# A helical minibinder against ubiquinone biosynthesis O-methyltransferase

The surface covered on the target, a bacterial ubiquinone biosynthesis O-methyltransferase, centred on a helical stretch of nonpolar side chains bordered by charged ones. Against it lay an 84-residue minibinder with three helices. All structures and binding outcomes described here came from computational prediction, not from measurement.

Target sequence: MNNNIDNTELDKFNNIANEWWDLNGKFKPLHEMNPIRLDFITEQCSGIFGKEILDIGCGGGILSEALAKEGAKVTGLDPALASINIAKEHAYASNLDISYKHLTIEEFANESQKKYDIITCLEMLEHVPDPSSIIKSCAKLIKPNGHIFLSTLNRNMKSYLLAILAAEKIFKIVPNGTHDFKKFLKPSDIMEILDNTKFEEQRIAGILFNPLTYKFSLSNNNVDVNYILHAKFID

Starting binder: MTENEEAVDYILVNVFGEPPEDITDELFSEFLSAYTAEEKRIKEHAAEMGGDPDDVDDEMLAELRALARKLIAIFDAHQARRAQ

Structure prediction before any mutation:
Amino acid sequence: MNNNIDNTELDKFNNIANEWWDLNGKFKPLHEMNPIRLDFITEQCSGIFGKEILDIGCGGGILSEALAKEGAKVTGLDPALASINIAKEHAYASNLDISYKHLTIEEFANESQKKYDIITCLEMLEHVPDPSSIIKSCAKLIKPNGHIFLSTLNRNMKSYLLAILAAEKIFKIVPNGTHDFKKFLKPSDIMEILDNTKFEEQRIAGILFNPLTYKFSLSNNNVDVNYILHAKFID
Amino acid sequence: MTENEEAVDYILVNVFGEPPEDITDELFSEFLSAYTAEEKRIKEHAAEMGGDPDDVDDEMLAELRALARKLIAIFDAHQARRAQ
């Protein structure tokens, strides 16, 4: 059976899984970004209280816990076992009732009879060999008129330049060849995949970073570097 | 503003952290000149190869790294002059 897993990416996440909840560690950007993503999801759905949410690529549970704290019923999926174990531990320590599963979305779609109001797939599409397979699996698991949220890095000369500048200016590292940049996805790539499903795009916004304040914000007009996309399942 | 002017403003504010009120005409002009020249070269290279400029190859990556280094050098030189 072919897996939609890049084993190199999986090993990276397993090797640093203990750092998921270190607010000053390698995952600090995700923690700082989390309120921005939560606000976007909540606004687009007119609230999430009581909603059944599937968080794909949940990692250590940063978004899943924020969703659960808002009263959503959350299931999290991630193929990285170490990350799932950290997510379970942290949710338990936080008295949050979240169902975490060590599964791919493709495996889960073949097993589950449950449908979801909202599916999130944030910052993970660039880490898998076949992003289309992920979105098609979401179509099997979403309720009629349900919402999907996707985020990833854009693919263009501007996003490449900004990634190089960030690496050299802020982190003092050098990007490693063109392989990593070919995994970046244009909004049009996502739209082509959505066109083969009953998902219809509703909104796209960019997430901007200010290196002086280390703060993230939303932009309705600037998606050059990255984006978060909302689509609705029209069935 | 043009697309290149918007890109330069974005880079100065969001990557280099320069407050918009502190961006001098000289700094902006130097960034814009460097960015525009290299963007043109990258687009011409992509057109000669018959490819999409958004599909990076080794030559485009080398050109983007050169642009990044030039922008850093321009910014650092400008900051050094301000510190005098």
């Amino acid at each position: 059976m072919n897996n939609n897993i890049d084993n190199t990416e999986l090993d990276k996440f397993n090797n640093i899984a203990n750092e998921w909840w270190d607010l000053n560690g390698k995952f600090k950007p995700l923690h700082e970004m989390n309120p921005i993503r939560l606000d976007f999801i909540t606004e687009q759905c007119s609230g999430i209280f009581g909603k059944e949410i599937l968080d794909i690529g949940c990692g250590g549970g940063i978004l899943s816990e924020a969703l659960a704290k808002e009263g959503a019923k959350v299931t999290g999926l991630d193929p990285a076992l170490a990350s799932i174990n950290i997510a379970k531990e942290h949710a338990y320590a936080s008295n949050l009732d979240i169902s975490y599963k060590h599964l791919t979305i493709e495996e889960f779609a073949n097993e589950s009879q449950k449908k979801y109001d909202i599916i999130t797939c944030l910052e993970m599409l660039e880490h898998v060999p076949d992003p289309s397979s992920i979105i098609k699996s979401c179509a099997k698991l979403i309720k009629p008129n349900g919402h999907i949220f996707l985020s990833t890095l854009n693919r263009n000369m501007k996003s490449y330049l900004l990634a190089i500048l960030a690496a050299e200016k802020i982190f003092k590292i050098v990007p490693n060849g063109t392989h990593d940049f070919k995994k970046f996805l244009k909004p049009s790539d996502i739209m082509e995949i959505l066109d083969n499903t009953k998902f219809e795009e509703q909104r796209i916004a960019g997430i901007l970073f200010n290196p002086l304040t280390y703060k993230f914000s939303l932009s309705n007009n600037n998606v050059d570097v990255n984006y978060i996309l909302h689509a609705k399942f029209i069935d | 503003m043009t697309e290149n002017e918007e890109a330069v403003d974005y880079i100065l504010v969001n990557v280099f952290g320069e407050p918009p009120e502190d961006i001098t005409d000289e700094l902006f002009s130097e960034f814009l000149s460097a960015y525009t020249a290299e963007e043109k070269r990258i687009k011409e290279h992509a057109a000669e190869m018959g490819g999409d400029p958004d599909d990076v190859d080794d030559e485009m990556l080398a050109e983007l790294r050169a642009l990044a280094r030039k922008l850093i050098a321009i910014f650092d030189a400008h900051q050094a002059r301000r510190a005098q």

Each step made one or two swaps in the binder and was compared with the current lead, the best design up to that point. Swaps were carried forward only when the variant ranked higher.

## The target's central helix and its surroundings

The first step, Lys43 to Arg, left the ranking about the same. Neither side chain made steady contact with the target from this position in helix 2.

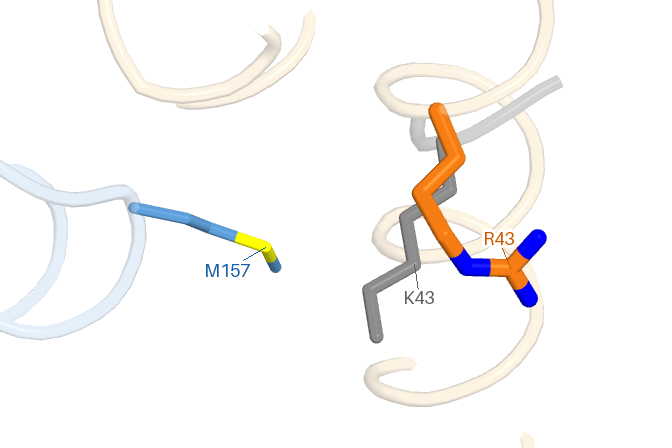
Lys43 to Arg, with the old side chain in gray, the new one in orange and the target's Met157 in blue. Here and below, any dashes link polar atoms that lie close in one sampled model; the description keeps to bonds found in a majority of the models.

Phe16 to Val with Leu61 to Asn ranked far lower. In helix 1, Phe16 had rested against the target's Leu165 and Lys169, while Leu61 in helix 3 had covered its Gly177, Thr178 and Phe181. The variant could not be placed reliably. Loss of nonpolar packing was a likely cause, although neither swap was tested alone.

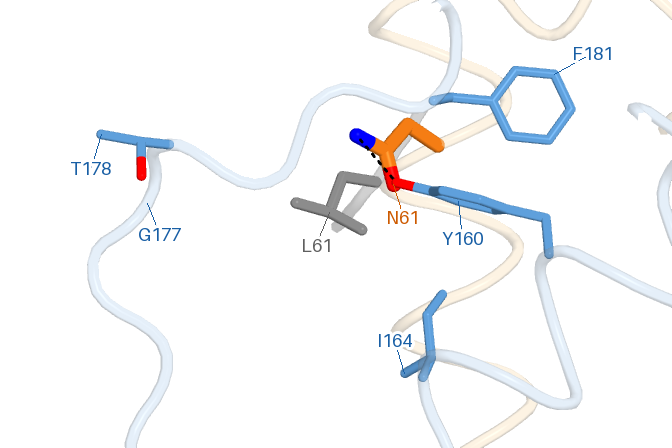
Leu61 to Asn, among the target's Tyr160, Ile164, Gly177, Thr178 and Phe181.

Val13 to Ile made no appreciable difference. This helix 1 valine only grazed the target's Pro211, and isoleucine did no more than brush Asn210 and Pro211.

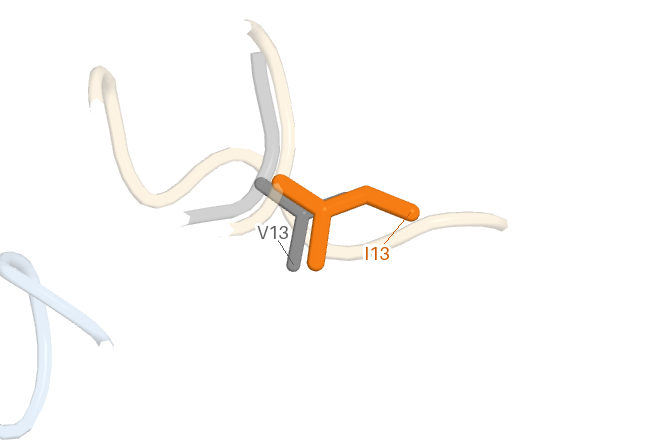
Val13 to Ile, with no target residue close enough to draw.

With Ala68 to Met, predicted binding was weaker. The alanine's methyl group had sat between helix 3 and the target's Leu165. A longer side chain may not have fitted there, but the modelled complex was too uncertain to show this.

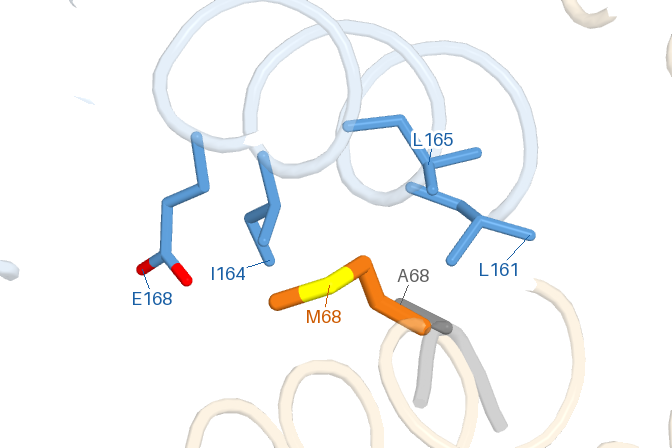
Ala68 to Met, facing the target's Leu161, Ile164, Leu165 and Glu168.

Ile74 to Leu, farther along helix 3, ranked level with the current lead. Neither isomer engaged the target consistently.

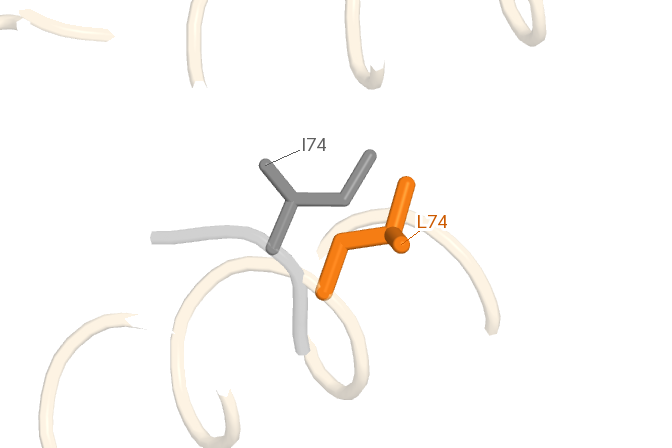
Ile74 to Leu, with no target residue within drawing range.

Val56 to Tyr left predicted binding essentially unchanged. The loop valine had touched the target's Tyr160. Tyrosine kept that contact, lay against Met157 and hydrogen-bonded to its backbone. Elsewhere, binder Tyr10 reached target Lys158, and binder Asp52 formed a salt bridge with target Arg155. The added contacts brought no evident advantage, so valine stayed.

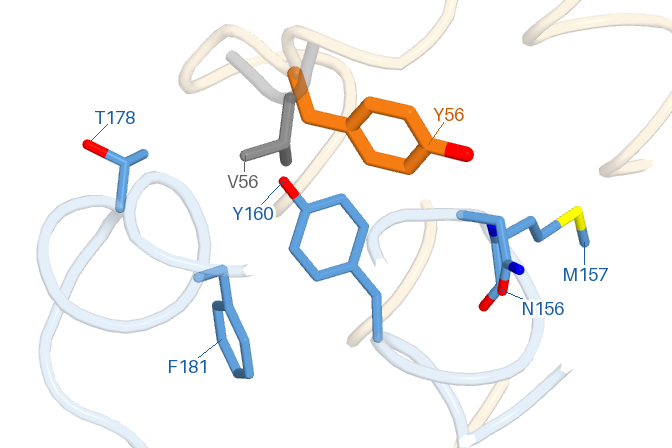
Val56 to Tyr, near the target's Asn156, Met157, Tyr160, Thr178 and Phe181.

After Val15 to Leu, the ranking held steady. Leucine retained this helix 1 position's contact with the target's Leu165 and extended to Leu162, suggesting room for a slightly larger side chain but little reward for it.

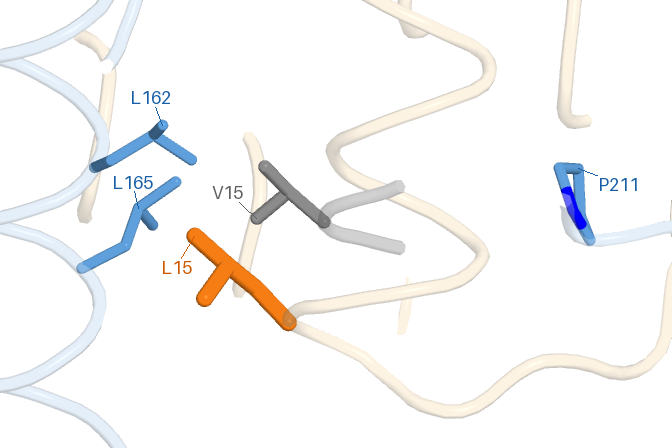
Val15 to Leu, beside the target's Leu162, Leu165 and Pro211.

## The rim of the interface and the binder's loops

Asp9 to Met with Glu18 to Asp ranked higher, and the pair entered the current lead. Asp9 had lacked a steady partner, whereas Met9 lay against the target's Pro211 and Tyr214, whose rings suited a flexible nonpolar chain. Binder Met1 and Glu6 also met target Pro211, and binder Val13 met target Phe209, although binder Asp55 lost its salt bridge to target Arg155. Loop position 18 had no steady contact before or after, making Met9 the likelier contributor, though its effect was not isolated.

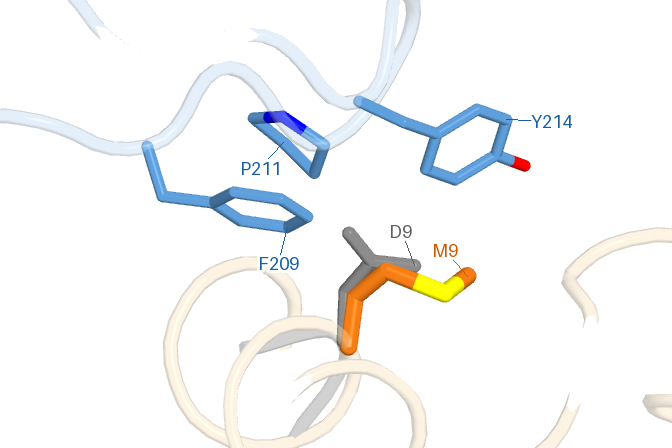
Asp9 to Met, with the old binder laid onto the new pose beside the target's Phe209, Pro211 and Tyr214.

Predicted binding became much weaker with Asp54 to Tyr and Ala68 to Phe. Loop residue Asp54 had touched the target's Asn156, and Ala68 had nestled against its Ile164 and Leu165. No dependable arrangement emerged for the variant. Crowding at position 68 would agree with the methionine result, but the loop swap could also have contributed.

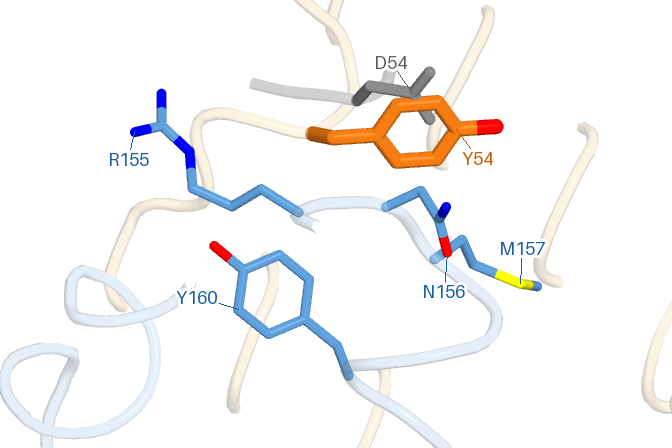
Asp54 to Tyr, near the target's Arg155, Asn156, Met157 and Tyr160.

Thr2 to Asp ranked much like the current lead. Neither residue had a lasting target contact at the binder's amino end, and the loss of packing between binder Asp58 and target Thr178 carried no apparent cost.

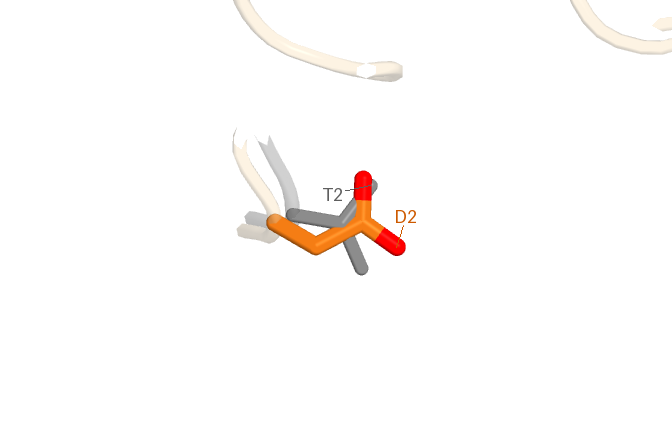
Thr2 to Asp, with no target residue near enough to appear.

The modelled interface improved with Glu38 to Val, which was kept. Neither side chain in helix 2 touched the target steadily. Elsewhere, binder Arg65 gained a hydrogen bond to target Tyr160 and left Ile164, while binder Asn14 and Leu61 lost contact with target Pro29 and Gly177, respectively. These mixed changes did not explain the gain.

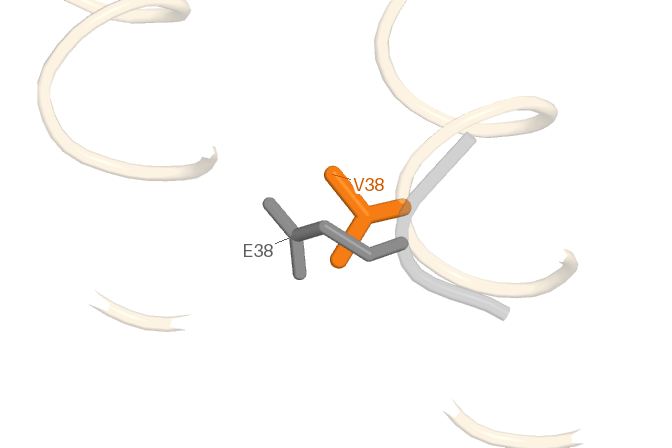
Glu38 to Val, with no target residue close enough to show.

## Helix 1 opposite the target's Leu162 and Leu165

Val15 to Phe ranked worse. Like valine, the ring touched the target's Leu165, and it also reached Ala166 and Ile170. However, binder Met9 parted from target Tyr214, and binder Asn14 from target Phe209. Since leucine had been tolerated earlier, the bulkier, more rigid ring may have shifted helix 1 away from its other partners.

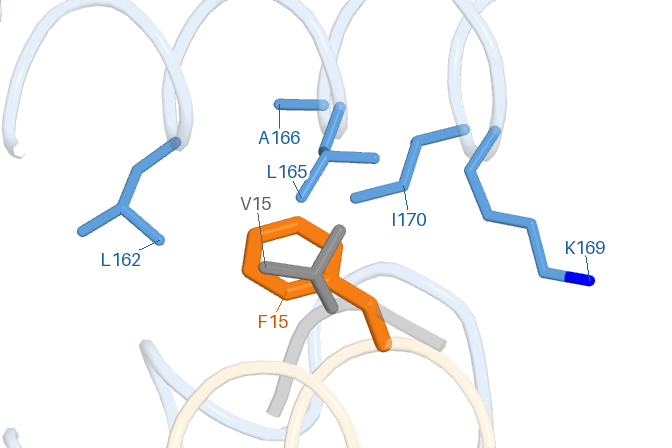
Val15 to Phe, among the target's Leu162, Leu165, Ala166, Lys169 and Ile170.

Ala7 to Phe gave stronger predicted binding and joined the current lead. Alanine had made no steady contact, but phenylalanine reached the target's Lys158 and Leu162. The ring probably filled open space against the leucine and the hydrocarbon stem of the lysine. In helix 3, Arg65 also gained packing against the target's Tyr160 and Ile164, and Ile72 against its Lys169.

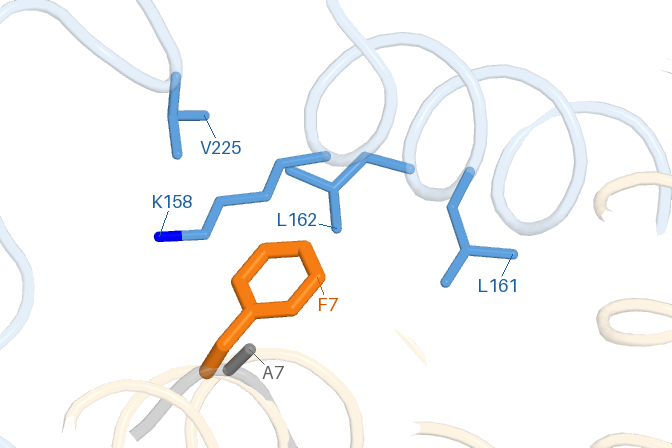
Ala7 to Phe, facing the target's Lys158, Leu161, Leu162 and Val225.

When Phe7 to Glu was combined with Phe75 to Arg, the modelled interface deteriorated. Glu7 still touched the target's Lys158 but lost Leu162. In helix 3, Arg75 lacked Phe75's glancing contact with target Lys169, and binder Ile72 also left that lysine. An acid near Lys158 seemed a poor substitute for nonpolar packing, though the two swaps' effects could not be separated.

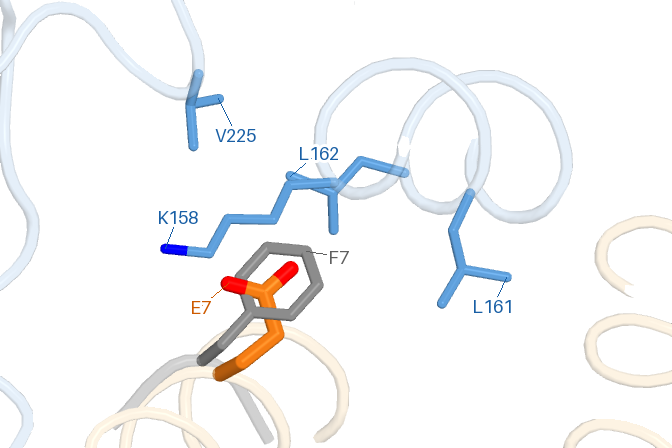
Phe7 to Glu, facing the target's Lys158, Leu161, Leu162 and Val225.

## The aromatic patch on the target's strands

Val13 to Glu ranked lower. By this stage valine lay against the target's Phe209 and Tyr214, and glutamate kept the same neighbours. The penalty plausibly came from drawing a charge out of water and holding it against aromatic rings.

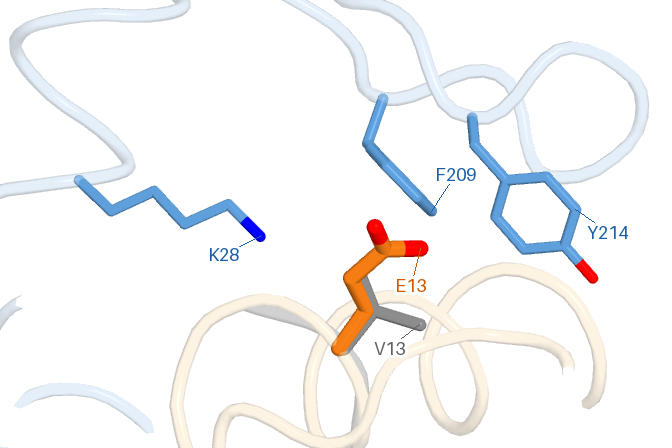
Val13 to Glu, beside the target's Lys28, Phe209 and Tyr214.

Val13 to Thr with Asp76 to Glu weakened predicted binding. Threonine, shaped like valine but with a hydroxyl replacing a methyl, kept the target's Tyr214 and lost Phe209. In helix 3, Asp76 had skimmed target Lys169, while Glu76 found no steady partner. A nonpolar preference at position 13 would fit the isoleucine, glutamate and threonine results, although the second swap left some doubt.

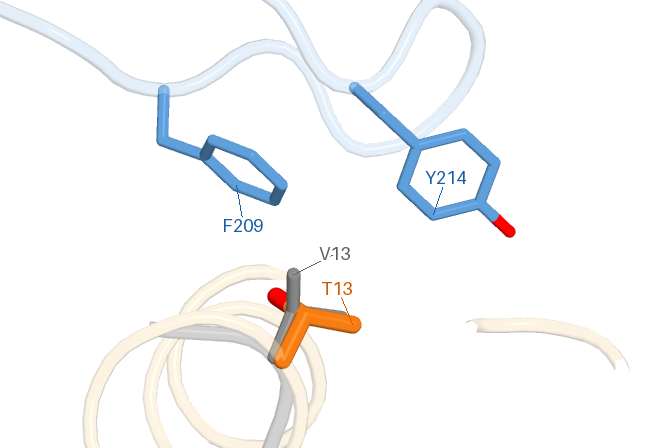
Val13 to Thr, beside the target's Phe209 and Tyr214.

## Helix 3 across the target's central helix

Pro20 to Phe with Ala68 to Tyr ranked far worse. Loop residue Pro20 had leaned on the target's Tyr214, and Ala68 on its Ile164 and Leu165. The variant had no trustworthy placement, as with every enlargement tried at position 68. That pattern suggested a tight space, though losing the proline may have added to the damage.

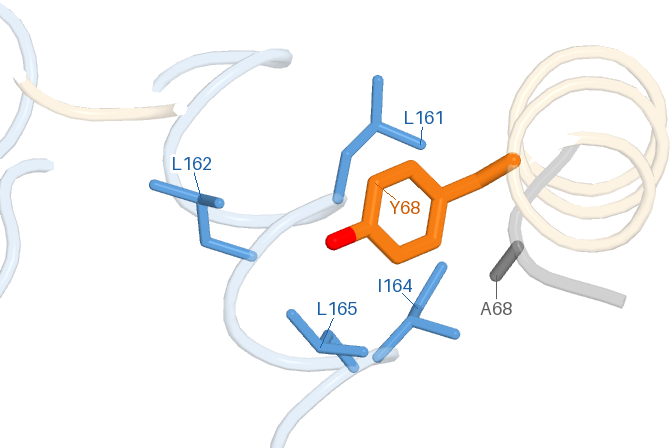
Ala68 to Tyr, opposite the target's Leu161, Leu162, Ile164 and Leu165.

The modelled interface deteriorated sharply with Phe16 to Ser and Leu64 to Asn. Serine gave up the ring's contacts with the target's Leu165 and Lys169. Asn64 kept leucine's target partners, Met157 and Tyr160, and added Leu161 and a hydrogen bond to the Met157 backbone. Binder Met1 and Glu6 lost target Pro211, and binder Met9 lost target Tyr214. New polar contacts apparently could not repay the lost hydrophobic packing, but each swap's share remained unknown.

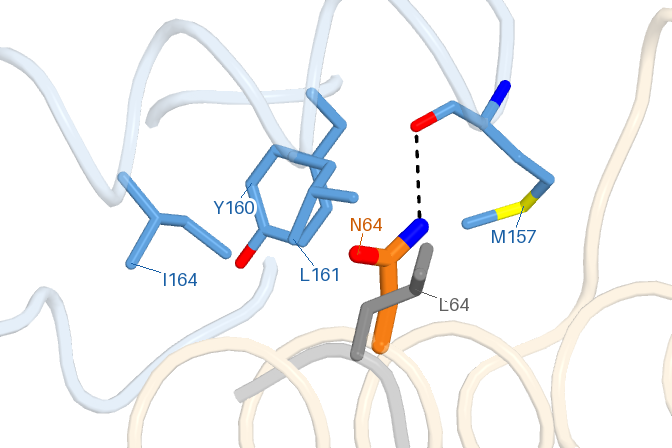
Leu64 to Asn, among the target's Met157, Tyr160, Leu161 and Ile164.

## The interface as a whole

The best design carried Ala7 to Phe, Asp9 to Met, Glu18 to Asp and Glu38 to Val. It ranked far higher than the start, and its interface was predicted with confidence.

Best binder: MTENEEFVMYILVNVFGDPPEDITDELFSEFLSAYTAVEKRIKEHAAEMGGDPDDVDDEMLAELRALARKLIAIFDAHQARRAQ

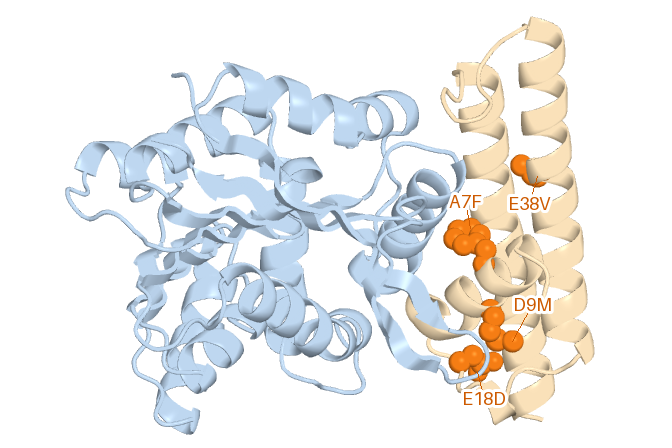
The whole final complex, with the target in pale blue, the binder in pale orange and side chains that differ from the start as orange spheres.

The predictions favored nonpolar coverage of two target regions. Along the central helix, from Met157 to Lys169, the binder supplied aromatic Phe7, Tyr10, Phe16 and Tyr35 and aliphatic Val15, Leu61, Leu64, Leu67 and Ile72. On the target's Phe209, Pro211 and Tyr214 patch, the favored binder residues were the nonpolar Met9 and Val13. Around this core, binder Glu3 and Asp55 formed salt bridges with target Lys158 and Lys186, respectively, and binder Arg65 hydrogen-bonded to target Tyr160. Valine was preferred to glutamate at binder position 38 for reasons the contacts left unclear.

The favored size depended on the binder position: a ring at 7, a modest aliphatic chain at 15 and a small alanine at 68. The predictions argued against bulk at 68, phenylalanine at 15 and an acid at 13. On the less direct evidence of paired swaps, they also argued against shrinking Phe16 or placing polar side chains at 7, 13, 61 and 64.